The target was an SRPBCC family protein from Actinomycetota.

Target sequence: MTRVRAERDASGSVAEAETVWYEPARWASWVEGFGHVVSIQGPWPQAGAEVIWQSRPGGRGRVTERVVSHEPGAGQELEVTDDSLTGRQTVRFEALADGVSVSVVLDYRLRRRLPAGALVDRLFIRRALADSLRRTLGRFAAELADR

Starting minibinder sequence: MVFDLSSIEEQKKFFKELAEYVDEEEFEDLAEIHDIILRILDESGGKARLIVDMYKEGDDVVIVLNAKGVSPEDVEELKEALKKLLKKRKR

Computed backbone of the complex, before any changes:
């Protein structure tokens, strides 16, 4: 298992951040590589719900997110699968004096077993995922500011 | 072999050579070195130069780090991370 994380301070309350984070109609504005929603089943964003979305070409392919847990005012935990990886993604929201702190942790493994000597590929994939999370949180903060 | 770590392509080449001395269980140590390099480059606003000369002396690997526009503390942090990684690979 490999871990990446990102965090970002943003304007607004925890409640406002959660509203934007869980609203599928807004994902195209801030989720990097987002193409469109394929399906939503169950009581999203509550536990047991599932979202499948399609990334733009050259990205993650078809992304499946299954809600493991959801705690209003605190965050959500997903099981995530895409073309390249499977893992557990956790978002947390914490109130700040003048805003909200949003953090994401992704614990993942690559679906494709890499050949011997492929540690460098694994290393740069890790960096790419971390960079993508940081960019997504930056876009999320901007979307939240424009709410 | 000499690598200018300002370039992502040169970083990949450096890490390919370094990975010859690393097992899967040491991946996090390798990732730490990468994170340190990227932090140094980011904090400098592109002004830092990190040149690494890596070569073999017998069974030993020698790494010479030449840094410009980088704090002495950052250079030492990078050196210690590299030493930690290679020390685990003794012999």
């Amino acid at each position: 298992m490999t871990r990446v994380r990102a965090e970002r301070d943003a304007s607004g309350s925890v409640a406002e951040a959660e509203t934007v984070w869980y609203e599928p109609a807004r994902w195209a504005s801030w989720v990097e590589g987002f193409g469109h929603v394929v399906s939503i089943q169950g009581p999203w964003p509550q536990a047991g719900a599932e979202v499948i979305w399609q990334s733009r070409p050259g990205g993650r392919g078809r992304v499946t997110e299954r809600v493991v847990s959801h705690e209003p005012g605190a965050g959500q935990e997903l099981e995530v699968t895409d073309d390249s990886l499977t893992g557990r993604q956790t978002v947390r929201f914490e109130a700040l004096a003048d805003g909200v702190s949003v953090s994401v942790v992704l614990d993942y493994r690559l679906r494709r077993r890499l050949p011997a000597g492929a540690l460098v590929d694994r290393l740069f994939i890790r960096r790419a995922l971390a960079d993508s999370l940081r960019r997504t949180l930056g876009r999320f903060a901007a979307e939240l500011a424009d709410r | 072999m000499v690598f200018d770590l300002s370039s992502i392509e040169e970083q990949k080449k450096f890490f390919k050579e370094l990975a010859e001395y690393v097992d899967e269980e040491e991946f996090e140590d390798l990732a730490e070195i990468h994170d340190i390099i990227l932090r140094i480059l980011d904090e400098s606003g592109g002004k830092a130069r990190l040149i690494v000369d890596m070569y073999k002396e017998g069974d030993d690997v020698v790494i010479v780090l030449n840094a410009k526009g980088v704090s002495p503390e950052d250079v030492e942090e990078l050196k210690e991370a590299l030493k930690k990684l290679l020390k685990k690979r003794k012999r």

All structures and changes in binding came from computational assessment of predicted interfaces, and none was measured.

The first mutant, with glutamate in place of binder Asp23 and leucine in place of Phe27, was predicted to bind more weakly than the starting design. Phe27, in the second helix, had rested against target Leu119, Arg122, Leu123 and Arg126, whereas leucine no longer reached Arg126. Loop residue 23 only grazed target Leu119 in either form, so the smaller side chain at 27 seemed the likelier cause. The starting design remained the parent sequence.

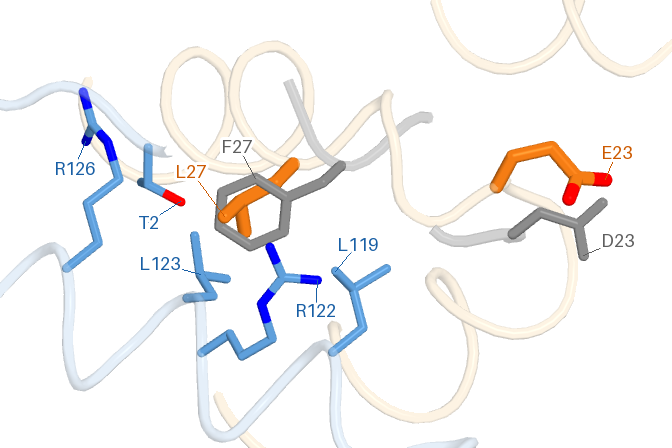
Leucine in place of Phe27 and glutamate in place of Asp23 near target Leu119, Arg122, Leu123 and Arg126, with old side chains gray, new ones orange and target residues blue. Only one of the repeated predictions is pictured each time, with dashes for its possible hydrogen bonds; the text counts only contacts that most of the models share.

Lysine in place of Ile8 and tyrosine in place of Lys12, both in the binder's first helix, were expected to enhance affinity. Lys12 had lain against target Phe124; tyrosine kept that contact, added packing against Val120 and hydrogen-bonded to Asp121. Position 8 lost its faint contact with Phe124. An aromatic ring tipped with a hydroxyl plausibly suited this patch of hydrophobic and acidic residues, although the replacements were not tested separately. Both entered the parent sequence.

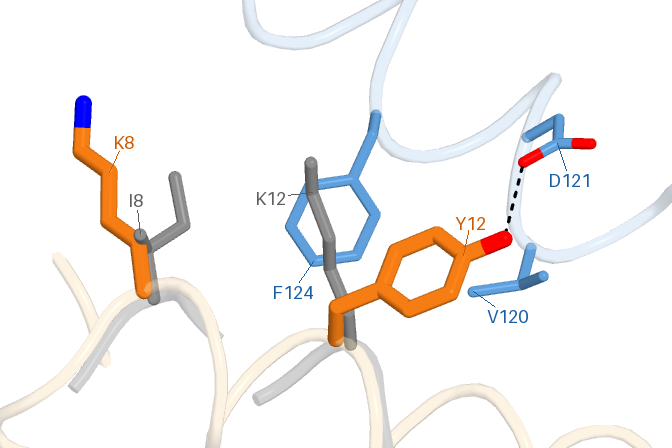
Tyrosine in place of Lys12 and lysine in place of Ile8, with target Val120, Asp121 and Phe124.

Serine in place of binder Asp23, with glutamate in place of Ala31, was predicted to be severely damaging and was not retained. Asp23 had only brushed target Leu119, while Ala31 had sat against Arg126. Glutamate may have been too large for that space despite its complementary charge, but the mutant could not be placed reliably on the target.

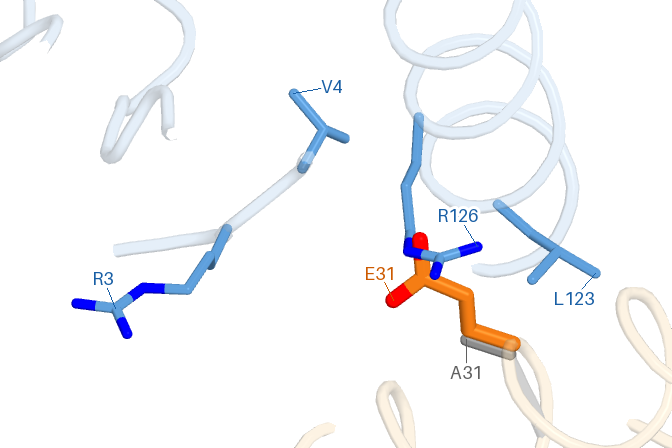
Glutamate in place of Ala31, overlaid on the parent's pose, with target Arg3, Val4, Leu123 and Arg126.

A mutant with asparagine in place of both Phe15 and Asp35 was expected to bind far more weakly, and was discarded. Its bound arrangement was uncertain. In the parent sequence, Phe15 had packed against target Leu123 and Phe124, and Asp35 had formed salt bridges with target Arg126 and Arg127. A small neutral amide offered neither the hydrophobic surface nor the charge, and either loss could have mattered.

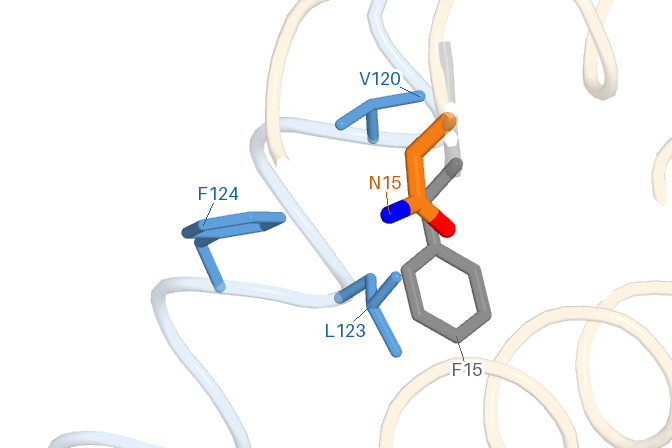
Asparagine in place of Phe15, with target Val120, Leu123 and Phe124.

Tyrosine in place of binder Phe27, together with leucine in place of His34, was expected to reduce affinity. Leucine preserved the histidine's contacts with target Leu123, Phe124 and Arg127, but tyrosine lost the contact with Arg126. Binder Leu30 also came away from target Leu123, and binder Ala31 from Arg126, suggesting that the second helix sat less snugly. The parent sequence stayed unchanged.

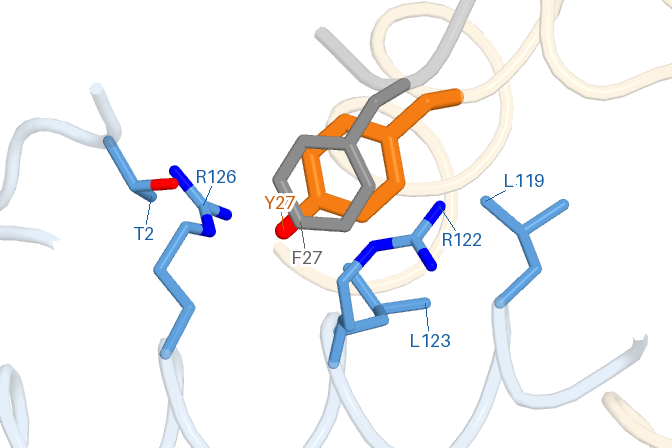
Tyrosine in place of Phe27, with target Leu119, Arg122, Leu123 and Arg126.

Farther along the binder's second helix, aspartate in place of Arg39 and glutamate in place of Asp42 were predicted to be advantageous. Neither original residue had made a stable target contact, whereas both new ones formed salt bridges with target Arg127. Reversing the charge at 39 and lengthening the side chain at 42 presumably brought carboxylates within reach of the arginine, outweighing any repulsion between Glu42 and nearby target Asp131. Both replacements were carried forward, joining Lys8 and Tyr12.

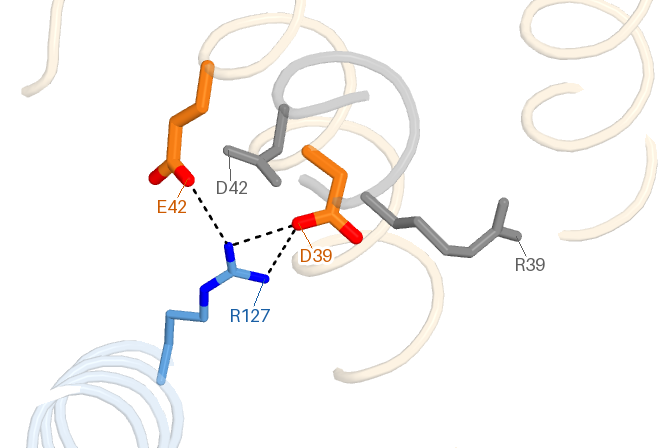
Aspartate in place of Arg39 and glutamate in place of Asp42, with target Arg127.

With serine in place of Phe27 and isoleucine in place of Leu30, the binder was predicted to bind much more weakly than the new parent sequence. Serine kept only the contact with target Leu119, and residue 30 shifted from Leu123 to Leu119. Binder Phe15 also lost Leu123, while binder Ala31 and Asp35 lost target Arg126. New contacts elsewhere, with target Val120, Asp121 and Arg127, apparently failed to offset the disrupted packing, and the mutant was dropped.

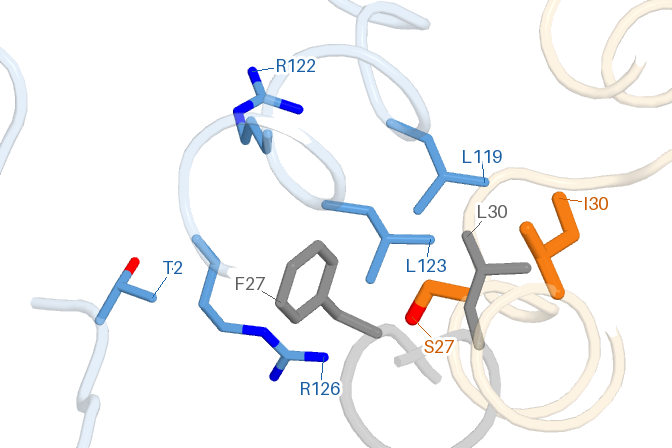
Serine in place of Phe27 and isoleucine in place of Leu30, with target Leu119, Arg122, Leu123 and Arg126.

Alanine in place of binder Lys16 and lysine in place of Glu73 were predicted to be tolerated, with essentially no change in binding. Alanine touched target Val120 as lysine had, suggesting that the long, charged side chain was dispensable. Position 73, in the third helix, had no lasting target contact in either form. Neither replacement was adopted.

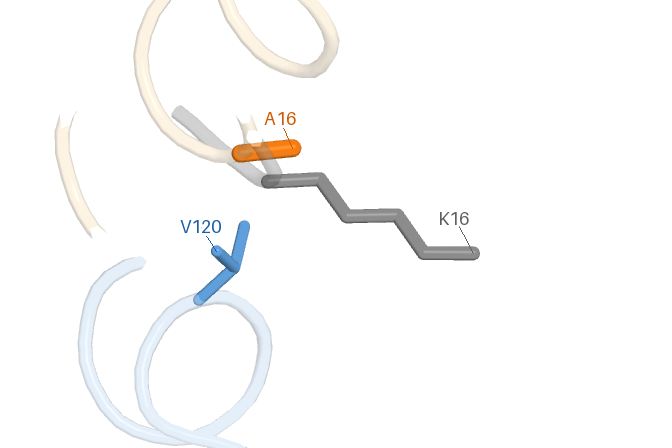
Alanine in place of Lys16, with target Val120.

Glutamate in place of binder Tyr12, combined with tyrosine in place of Asp35, was expected to reduce affinity sharply. No dependable model of the complex emerged. The replacements removed the ring that had covered target Val120 and Phe124 and the charge that had paired with Arg126 and Arg127. Glutamate may also have been repelled by target Asp121, the former hydrogen-bond partner of Tyr12. The parent sequence was kept.

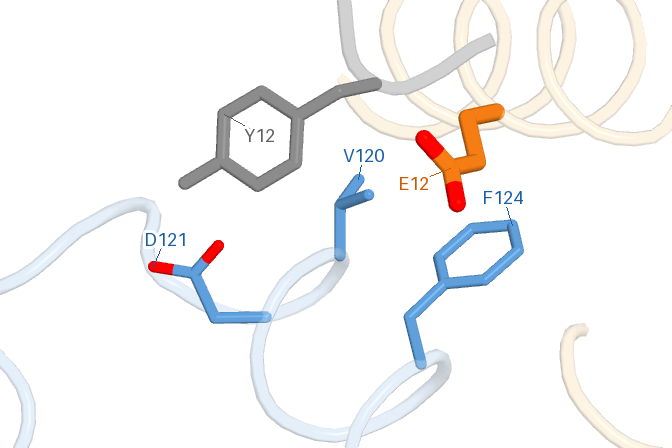
Glutamate in place of Tyr12, with target Val120, Asp121 and Phe124.

A mutant carrying glutamine in place of His34 and asparagine in place of Gly69 was predicted to bind about as tightly as the parent sequence, which it did not displace. Glutamine still met target Leu123 but exchanged packing against Phe124 and Arg127 for a hydrogen bond to Arg126, possibly an even trade. Binder residue 69, in a loop, made no consistent target contact before or after.

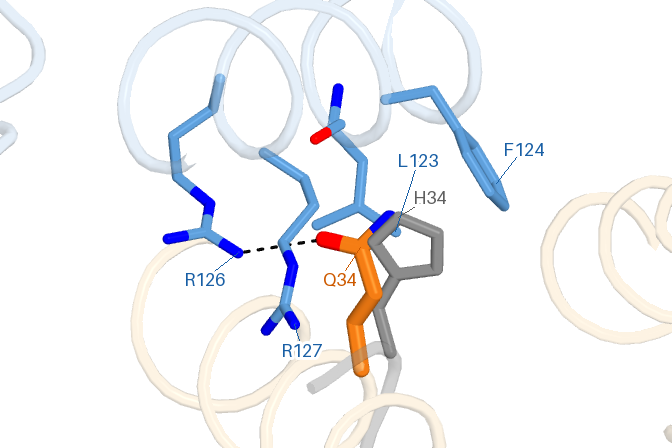
Glutamine in place of His34, with target Leu123, Phe124, Arg126 and Arg127.

Serine in place of binder Lys16 and methionine in place of Leu30 were expected to leave affinity about unchanged. Methionine, also hydrophobic, took over the leucine's contact with target Leu123. Serine only skimmed target Val120, against which binder Phe15 now packed, so coverage of the hydrophobic surface was probably similar. These replacements were not carried forward.

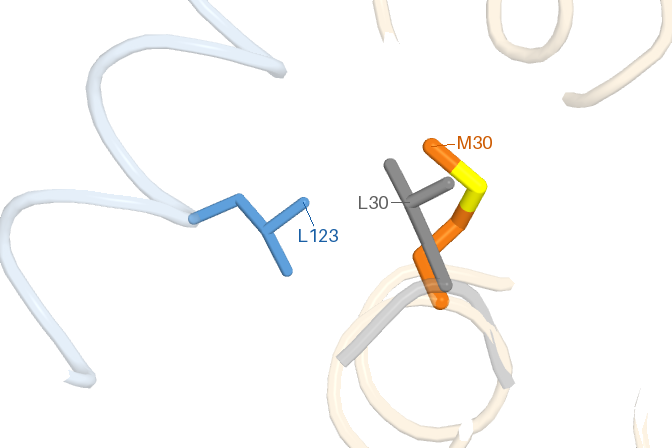
Methionine in place of Leu30, with target Leu123.

Arginine in place of binder Glu24, with tyrosine in place of His34, was predicted to be damaging. The charge reversal removed a salt bridge between the binder's loop and target Arg122. Tyrosine retained the histidine's packing partners, but in the first helix Tyr12 lost its hydrogen bond to target Asp121, Lys16 left target Val120, and Phe15 traded target Phe124 for Val120. Either the missing salt bridge or this rearrangement could have been responsible, and the mutant was set aside.

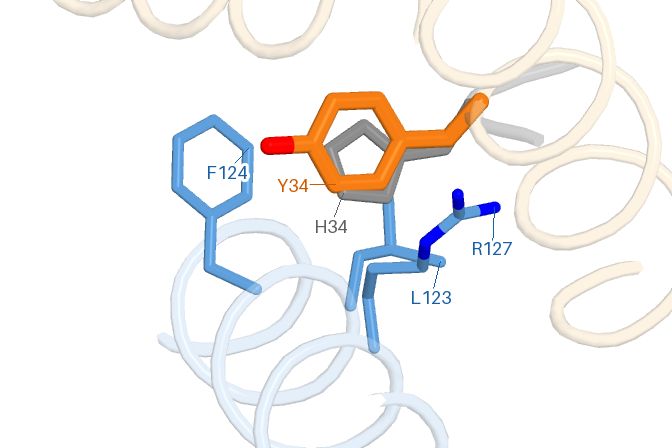
Tyrosine in place of His34, with target Leu123, Phe124 and Arg127.

For tyrosine in place of binder Phe27 and phenylalanine in place of Leu38, the prediction was much weaker binding. This time tyrosine kept the contacts of Phe27 and added a hydrogen bond to the backbone of target Arg122. Residue 38, previously against target Arg127 alone, also reached Asp131 and Arg134, while binder Asp39 and Glu42 lost their salt bridges to Arg127. The bulkier ring at 38 may have disturbed those charge pairs. Neither replacement was kept.

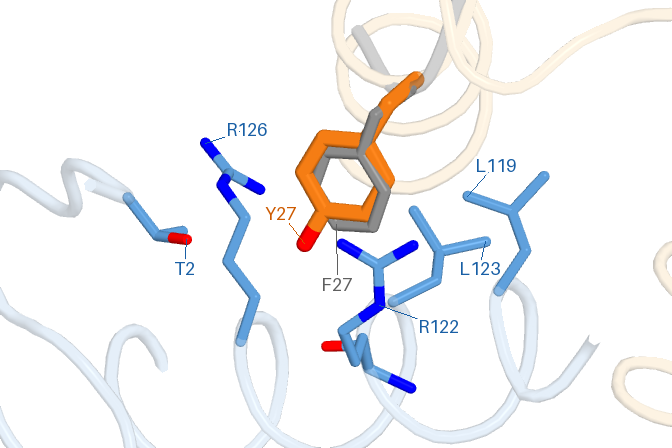
Tyrosine in place of Phe27, shown with target Thr2, Leu119, Arg122, Leu123 and Arg126.

Tyrosine in place of binder Phe15 and alanine in place of Glu24 were expected to reduce affinity, and the parent sequence stood. Tyrosine maintained packing against target Leu123 and Phe124 and added Val120, and binder Lys8 reached Phe124. Alanine, however, could not form the salt bridge to target Arg122. Both mutants at position 24 thus pointed to a useful charge pair, although a cost of burying the new hydroxyl could not be excluded.

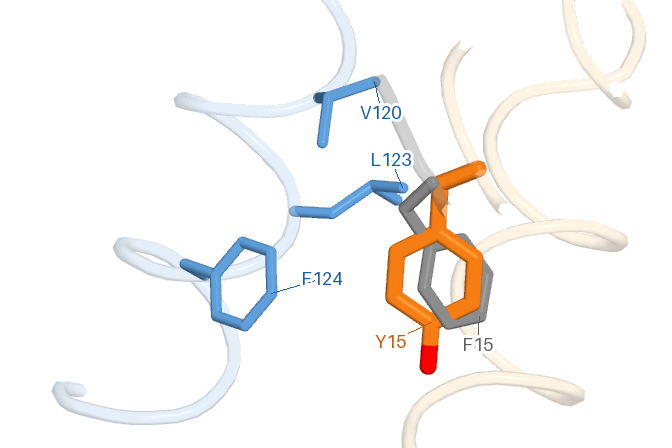
Tyrosine in place of Phe15, with target Val120, Leu123 and Phe124.

Tryptophan in place of both Gln11 and Phe27 of the binder was predicted to be highly damaging and was not adopted. Gln11 had made only marginal contact with target Phe124, whereas Phe27 had nestled among Leu119, Arg122, Leu123 and Arg126. The larger rings may not have fitted, but without a trustworthy bound structure the cause remained unresolved.

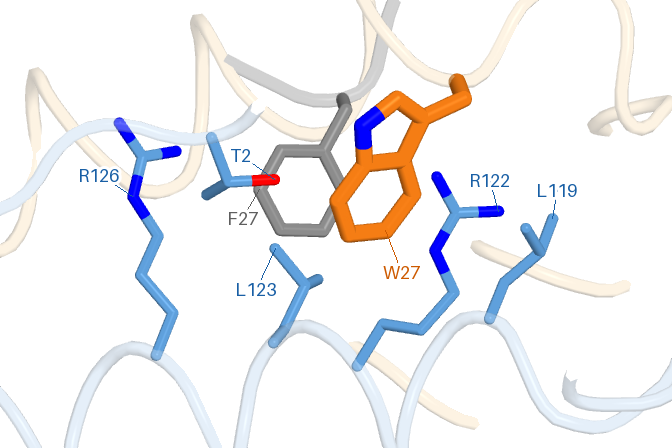
Tryptophan in place of Phe27, with target Leu119, Arg122, Leu123 and Arg126.

A mutant with proline in place of Phe27 and alanine in place of Leu38 was predicted to bind more weakly. Proline made only glancing contact with target Leu119 and Leu123 and lost Arg122 and Arg126, while alanine still met Arg127. Added packing of binder Tyr12 against target Asp121, and of binder Phe15 against Val120, seemingly did not make up for the missing ring. The parent sequence was retained.

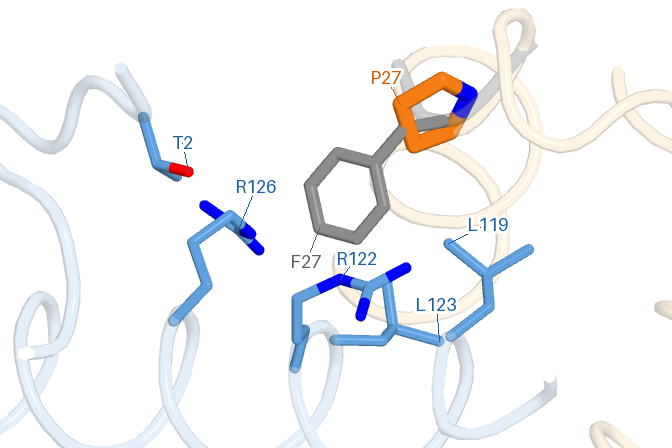
Proline in place of Phe27, with target Leu119, Arg122, Leu123 and Arg126.

The best design overall carried lysine in place of Ile8, tyrosine in place of Lys12, aspartate in place of Arg39 and glutamate in place of Asp42. It was predicted to bind far more tightly than the starting design, and its interface was modelled with confidence.

Final sequence: MVFDLSSKEEQYKFFKELAEYVDEEEFEDLAEIHDIILDILEESGGKARLIVDMYKEGDDVVIVLNAKGVSPEDVEELKEALKKLLKKRKR

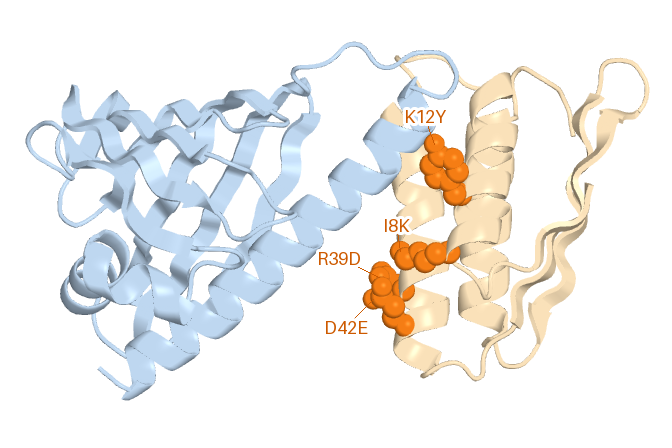
The whole final complex, with the target pale blue, the binder pale orange and side chains that differ from the start as orange spheres.

Taken together, the predictions favored a binder that covered the target's helical hydrophobic patch of Leu119, Val120, Leu123 and Phe124 and offered acidic partners to the neighboring arginines. On the binder, packing was carried by phenylalanines at 15 and 27, by Tyr12, which also hydrogen-bonded to target Asp121, and by leucine or methionine at 30. A small alanine at 31, histidine or glutamine at 34 and leucine at 38 completed that face, while position 16 accepted short side chains. The favored charges were binder Glu24 opposite target Arg122, binder Asp35 opposite Arg126 and Arg127, and binder Asp39 and Glu42 opposite Arg127.

The predictions disfavored mutants that removed the acids at binder positions 24 or 35, gave up the rings at 12 or 15, or enlarged residues 31 or 38. Every mutant that replaced Phe27, whether with a smaller or a larger side chain, also fared worse. Because replacements were made in pairs, these preferences for individual positions remained inferences.